Designing a minibinder against a Stenotrophomonas CdiI immunity protein

The target is a CdiI immunity protein domain-containing protein from Stenotrophomonas, or possibly one domain of it: MLKVEIESLRFYSRFDEDAFFSRLSKTSGVVSVEGFLRTINVSVDPSAVDEDGMRELISLFQRYGIDMRQLRELETKEFSTWMRNRSAYWFKSMYPDP

The starting binder has 92 residues: GKKEFEIESIASFEDEDEDDPDLYSPGHIKLIVTFEGDLVVVKRLSTGVTFTYTLESFAKILRALIRVAKKYGKEDFVKELKEALEEAIKRQ

Modelled complex:
Amino acid sequence: MLKVEIESLRFYSRFDEDAFFSRLSKTSGVVSVEGFLRTINVSVDPSAVDEDGMRELISLFQRYGIDMRQLRELETKEFSTWMRNRSAYWFKSMYPDP
Amino acid sequence: GKKEFEIESIASFEDEDEDDPDLYSPGHIKLIVTFEGDLVVVKRLSTGVTFTYTLESFAKILRALIRVAKKYGKEDFVKELKEALEEAIKRQ
Repeated sequence: MLKVEIESLRFYSRFDEDAFFSRLSKTSGVVSVEGFLRTINVSVDPSAVDEDGMRELISLFQRYGIDMRQLRELETKEFSTWMRNRSAYWFKSMYPDP
Repeated sequence: GKKEFEIESIASFEDEDEDDPDLYSPGHIKLIVTFEGDLVVVKRLSTGVTFTYTLESFAKILRALIRVAKKYGKEDFVKELKEALEEAIKRQ
């Protein structure tokens, strides 16, 4: 079980907040979503994340400005080719230079 | 002991400087607030997601919400928030 931490996320309306949690909770491999103080803790079963689920997490993190680097922990050999595409919109955020 | 409040949300409250009325949602999000020992568990009924706060952290959030609610003339909401704040202070 992987824990993803989302810090101090800001919502601009009730519907924005509902949309975020709904999208996150429905993503394949996401087991639970719980908040503590200003942190949202997402429990992910890596074996249950399929390609559509991985793409959904990436797009959601992009939309809400969440740190993409945590998603590297979900990279499998099967995902590596498309996740490491240097032309992808997430590449520099997910794989920044040291 | 548990004490439960139903609170209507009027804005996102992570930013104390939110003065823009366009950020106020006219709809209502029902929140169930449960005081459990030194912790406060807030459940968003629409999603089932819970957030857990310390009594001190929750009191800070409520003070910010009261300031916003007063600014926009939401006096019934202010009353509900003050009752929740009194409970948080009492338990500290």

The site includes an exposed strand edge. In the binder's fourth strand, Thr50 and Thr52 form backbone hydrogen bonds to target Gly35, and Thr52 also to Leu37. Binder Phe51 rests against target Phe21, Gly35 and Ile40. Along a target helix, Glu17 forms a salt bridge with binder Arg44, and Asp18 a hydrogen bond with binder Ser46.

All structures and outcomes here come from computation, not measurement. Each trial mutates the parent, the best binder so far, and is compared with it.

Trial 1. What do p.Glu14Tyr, p.Asp15Trp, p.Leu23Trp and p.Thr52Ile do together?

Prediction: Computed binding goes down. Three binder loop residues that only grazed the target around Arg10 become bulky aromatics, while the strand-pairing Thr52 loses its hydroxyl. No reliable pose emerges, and no single mutation can be blamed.

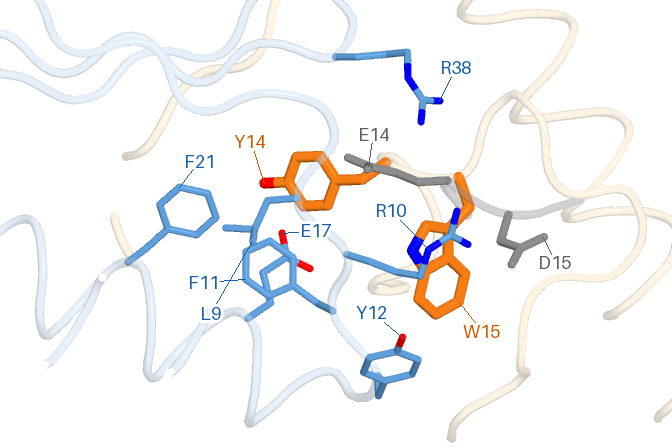
p.Glu14Tyr and p.Asp15Trp near target Leu9, Arg10 and Arg38, with old side chains gray, new ones orange and target residues blue. The close-ups each come from a single predicted structure, whose polar contacts are dashed; the text counts only contacts that most of the models share.

Trial 2. How does p.Tyr53Phe fare?

Prediction: It brings a large predicted loss. Binder Tyr53, in the fourth strand, lay against target Leu37, and without its hydroxyl the binder cannot be placed with confidence. The ring is retained, so that contact alone does not explain the result.

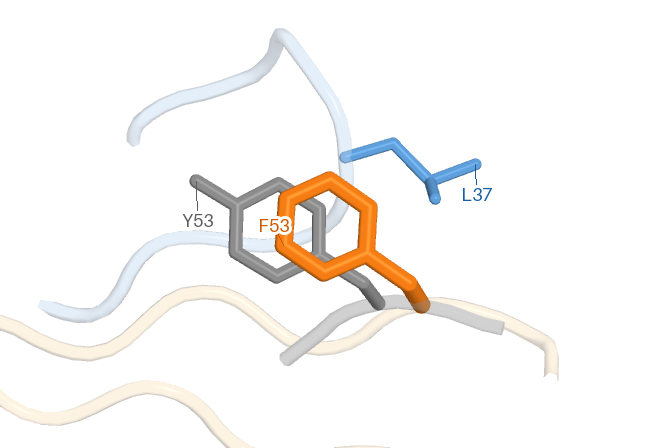
p.Tyr53Phe beside target Leu37, overlaid on the parent's pose.

Trial 3. What follows from p.Leu23Phe, p.Ile29Met and p.Phe51Met?

Prediction: This is a much poorer predicted binder. In the parent, Leu23 brushed target Arg10, Ile29 leaned on target Arg14, and Phe51 met the hydrophobic patch at target Phe21 and Ile40. The pose is now uncertain, perhaps because flexible methionines replace two more rigid shapes.

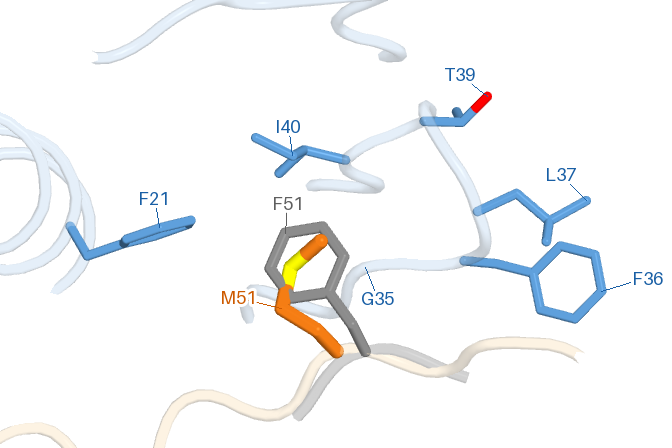
p.Phe51Met with target Phe21, Gly35 and Ile40.

Trial 4. What about p.Ser12Gly, p.Asp15Glu and p.Phe51Val?

Prediction: Computed binding falls sharply. Binder loop residues Ser12 and Asp15 hardly met the target, which makes Phe51 the likelier reason that no convincing complex forms. Valine is hydrophobic but may be too short to span target Phe21 and Ile40.

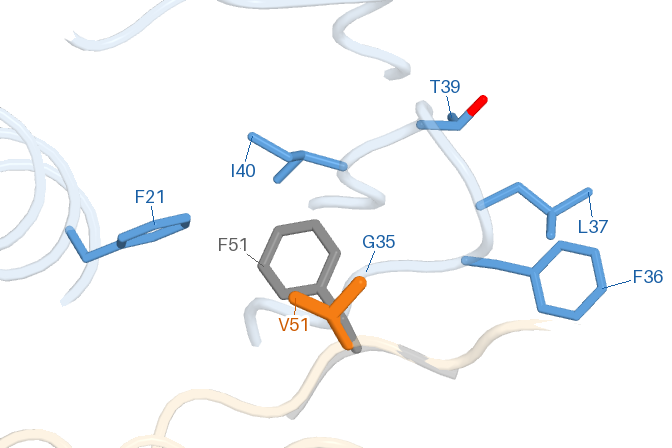
p.Phe51Val near target Phe21 and Ile40, overlaid on the parent's pose.

Trial 5. What is the effect of p.Phe77Lys?

Prediction: It is predicted to be advantageous, and the variant becomes the parent. Position 77, in the binder's second helix, has no lasting target contact with either side chain. Any benefit is presumably indirect.

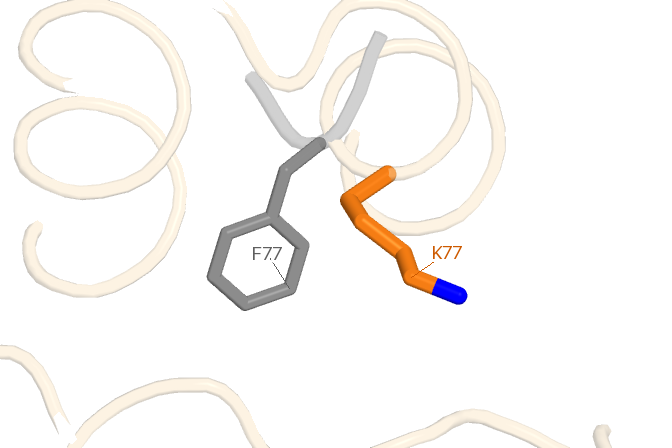
p.Phe77Lys, with no target residue near enough to draw.

Trial 6. How do p.Ala11Thr, p.Ser12Thr, p.Glu14Met and p.Thr52Trp compare with the parent?

Prediction: They give a predicted loss. In the binder's loop, position 11 stays clear of the target and Thr12 gains contact with target Ser13 and Arg14. Binder Met14 removes a negative charge near target Glu17 but gives up packing with Phe11, a possible cost. Binder Trp52 keeps the backbone bonds and the contact with target Phe36, so its bulk reaches no new partner.

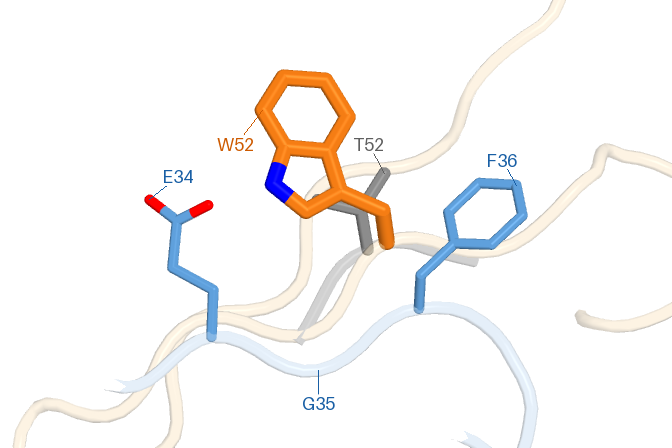
p.Thr52Trp beside target Glu34, Gly35 and Phe36.

Trial 7. What happens with p.Ser12Val, p.Leu23Trp, p.Gly27Tyr and p.Arg44Thr?

Prediction: The set is predicted to be severely damaging. The three loop positions had little or no target contact, whereas binder Arg44, in the third strand, paired with both Glu17 and Asp18 of the target. Short, neutral threonine cannot make those salt bridges, which may be why no dependable pose remains.

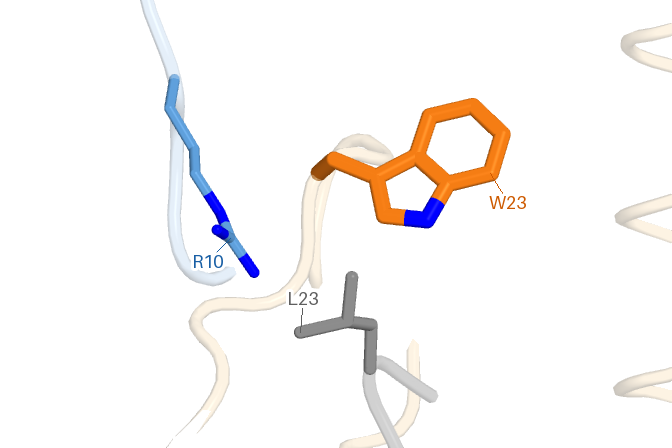
p.Leu23Trp near target Arg10, overlaid on the parent's pose.

Trial 8. And with p.Ser9Val, p.Ser12Ile and p.Arg44Lys?

Prediction: Computed binding is about unchanged, and the parent stays. Binder Val9 and Ile12 make no steady contact, while Lys44 preserves the salt bridge to target Glu17, suggesting that either positive side chain can serve. The pose shifts, and binder Asp22 replaces Asp15 as the partner of target Arg38.

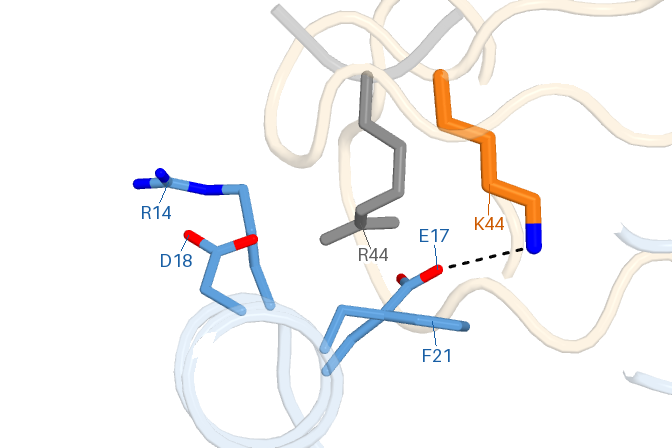
p.Arg44Lys with target Arg14, Glu17 and Asp18.

Trial 9. What comes of p.Leu31Tyr, p.Phe51Val and p.Thr52Met?

Prediction: The predicted loss is large. Binder Leu31, in the second strand, was off the interface, but Phe51 and Thr52 supplied packing and strand pairing around target Gly35. No trustworthy pose survives. Loss of the ring is again a suspect, though not isolated.

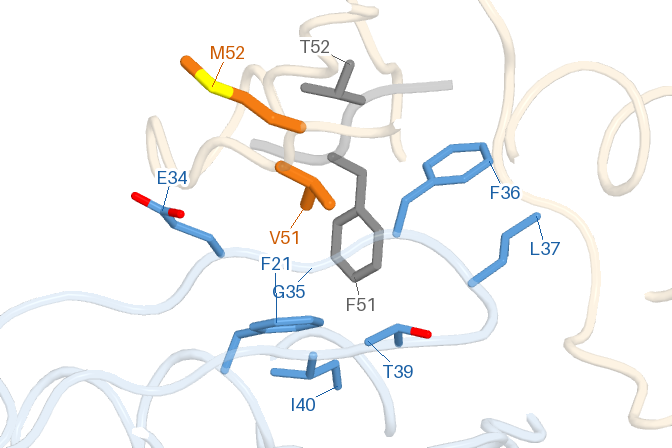
p.Phe51Val and p.Thr52Met with target Phe21, Gly35, Phe36 and Ile40.

Trial 10. How do p.Glu6Lys, p.Pro21Gln and p.Tyr24Leu fare?

Prediction: Computed binding goes up, and all three are carried forward. None of the old residues held a target contact. In a shifted pose, binder Leu24 lies against target Phe11 and shares a backbone hydrogen bond with it, binder Gln21 skims target Arg10 and Arg38, and binder Lys6 stays clear. Target Arg38 trades binder Asp15 for Asp22, and target Glu17 gains a hydrogen bond from binder Ser25. Removing a proline may help the loop settle differently.

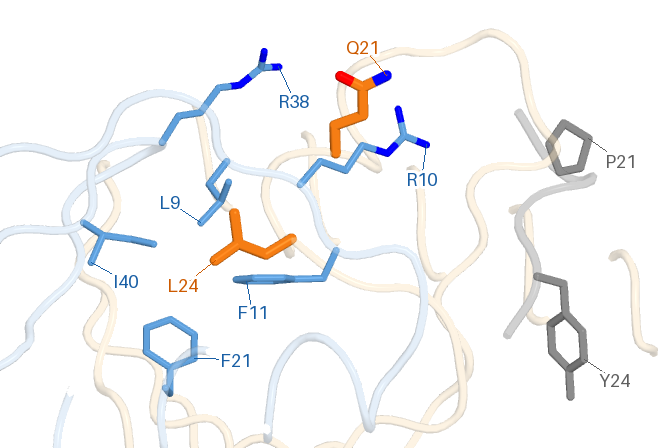
p.Tyr24Leu and p.Pro21Gln near target Arg10, Phe11 and Arg38, with the parent overlaid on the variant's pose.

Trial 11. What do p.Ser25Met, p.Ile29Gln, p.Arg44Lys and p.Ser57Met do?

Prediction: They make a far better predicted binder, which becomes the parent. Binder Met25 drops serine's contacts with target Phe11 and Glu17, but binder Gln29 now hydrogen bonds to Glu17, where isoleucine had rested on target Arg14. Binder Lys44 keeps its salt bridge without arginine's close approach to the like-charged target Arg14. In the binder's first helix, Met57 covers target Leu37, which serine scarcely reached, as binder Tyr53 lets go. Less repulsion and new hydrophobic packing may both contribute.

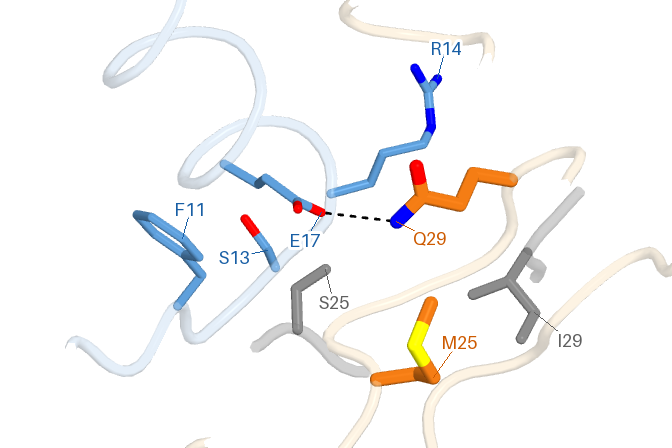
p.Ser25Met and p.Ile29Gln with target Phe11, Arg14 and Glu17.

Trial 12. What does p.Asp20Leu do alone?

Prediction: Computed binding drops steeply. Binder Asp20 formed a salt bridge from its loop to target Arg38, whereas leucine finds no stable partner. Binder Asp22 and Pro26 also lose packing, suggesting that the charge helps hold the loop against the target.

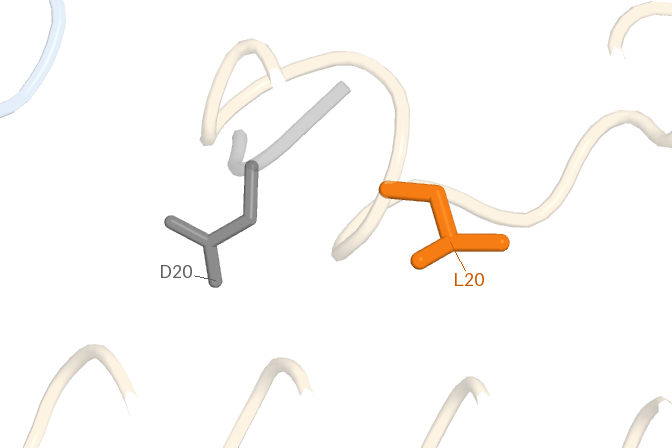
p.Asp20Leu, with the parent overlaid on the variant's pose and no target residue near enough to draw.

Trial 13. What about p.Ser46His, p.Thr50Ser and p.Phe51Trp?

Prediction: The result is a poorer predicted binder. Binder His46 hydrogen bonds to target Glu17 instead of Asp18, and binder Ser50 retains the backbone bond to target Gly35. Binder Trp51 spreads over target Leu37 through Ile40 but leaves Phe21, and binder Asp20 loses its salt bridge. Broader contact apparently does not compensate.

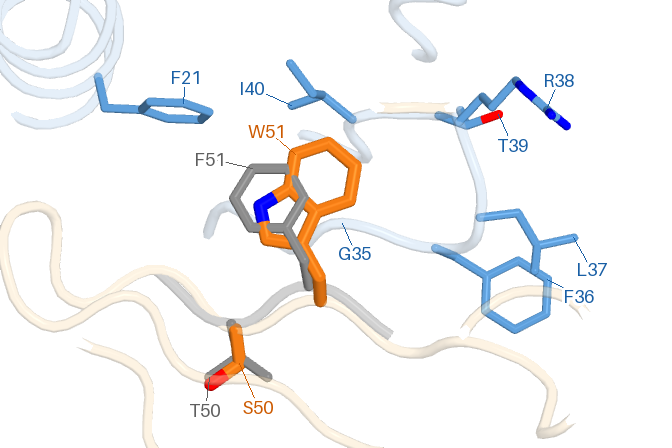
p.Phe51Trp and p.Thr50Ser with target Phe21, Gly35, Leu37 and Ile40.

Trial 14. What follows from p.Phe13Tyr, p.Gln29Leu and p.Met57Ser?

Prediction: A large predicted loss follows. The pose moves, and binder loop position 13, formerly on target Arg10 and Tyr12, now lies along Phe11 through Arg14 and hydrogen bonds to Glu17. Binder Leu29 cannot make glutamine's hydrogen bond, and binder Ser57 hardly reaches target Leu37. Either loss could matter, as could the shift.

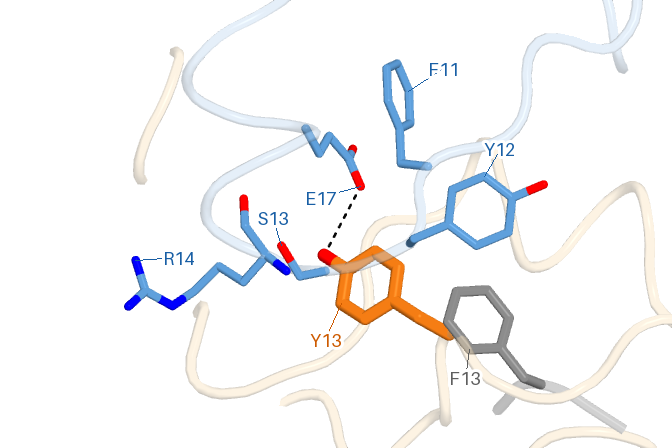
p.Phe13Tyr near target Tyr12, Arg14 and Glu17, with the parent overlaid on the variant's pose.

Trial 15. How do p.Asp20Glu, p.Asp22Trp and p.Phe51Gln fare?

Prediction: They are predicted to be very damaging. Both loop salt bridges to target Arg38 vanish, as binder Glu20 loses contact despite its charge and Trp22 merely lies against the arginine. Binder Gln51 hydrogen bonds to the backbone of target Leu37 but abandons Phe21 and Ile40, probably a poor trade on a hydrophobic patch.

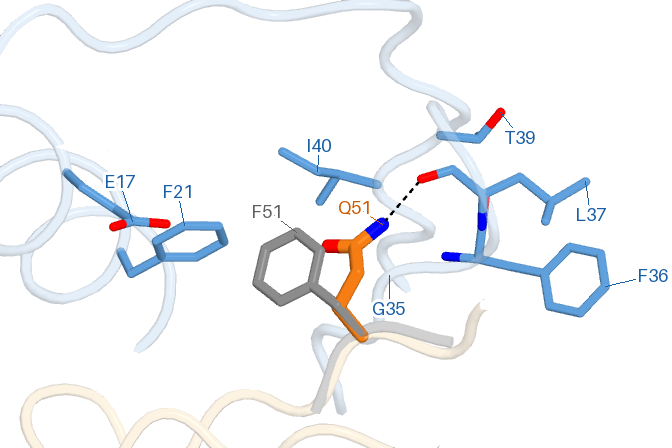
p.Phe51Gln with target Phe21, Gly35, Leu37 and Ile40.

Trial 16. What is the effect of p.Phe51Glu?

Prediction: Computed binding goes far down. The binder's ring against target Phe21, Gly35 and Ile40 gives way to a carboxylate, and no credible pose remains. Lost packing and the cost of burying a charge are plausible causes.

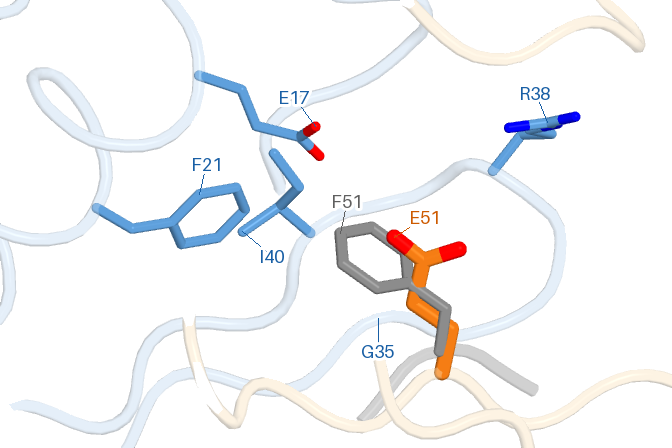
p.Phe51Glu with target Glu17, Phe21, Gly35 and Ile40.

The best design comes from trial 11 and is a far better predicted binder than the start. It carries p.Glu6Lys, p.Pro21Gln, p.Tyr24Leu, p.Ser25Met, p.Ile29Gln, p.Arg44Lys, p.Ser57Met and p.Phe77Lys: GKKEFKIESIASFEDEDEDDQDLLMPGHQKLIVTFEGDLVVVKKLSTGVTFTYTLEMFAKILRALIRVAKKYGKEDKVKELKEALEEAIKRQ

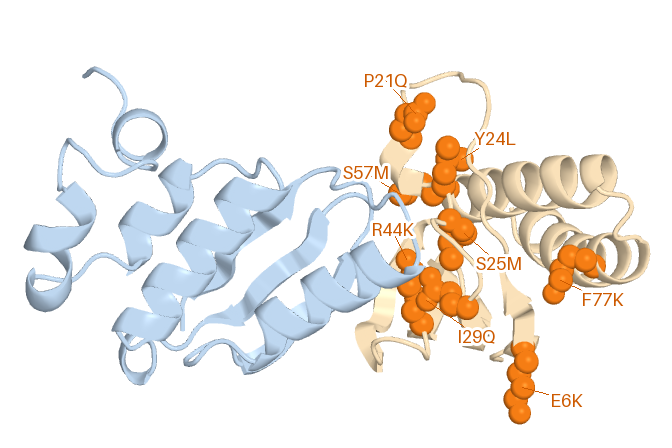
The final complex, with the target pale blue, the binder pale orange and side chains that differ from the start as orange spheres.

Against this target, the predictions favor a binder strand whose positions 50 and 52 pair with target Gly35 and Leu37, presenting phenylalanine at 51 to target Phe21 and Ile40. They favor polar partners for the target's acidic Glu17 and Asp18: a positive charge at binder position 44, glutamine at 29 and serine at 46. They also favor binder aspartates at 20 and 22 for target Arg38, and methionine at 57 over target Leu37, although most of these preferences come from combined mutations.

The predictions argue against replacing binder Phe51, since every variant that does so fares worse, and against leucine at 20 or phenylalanine at 53, each costly by itself.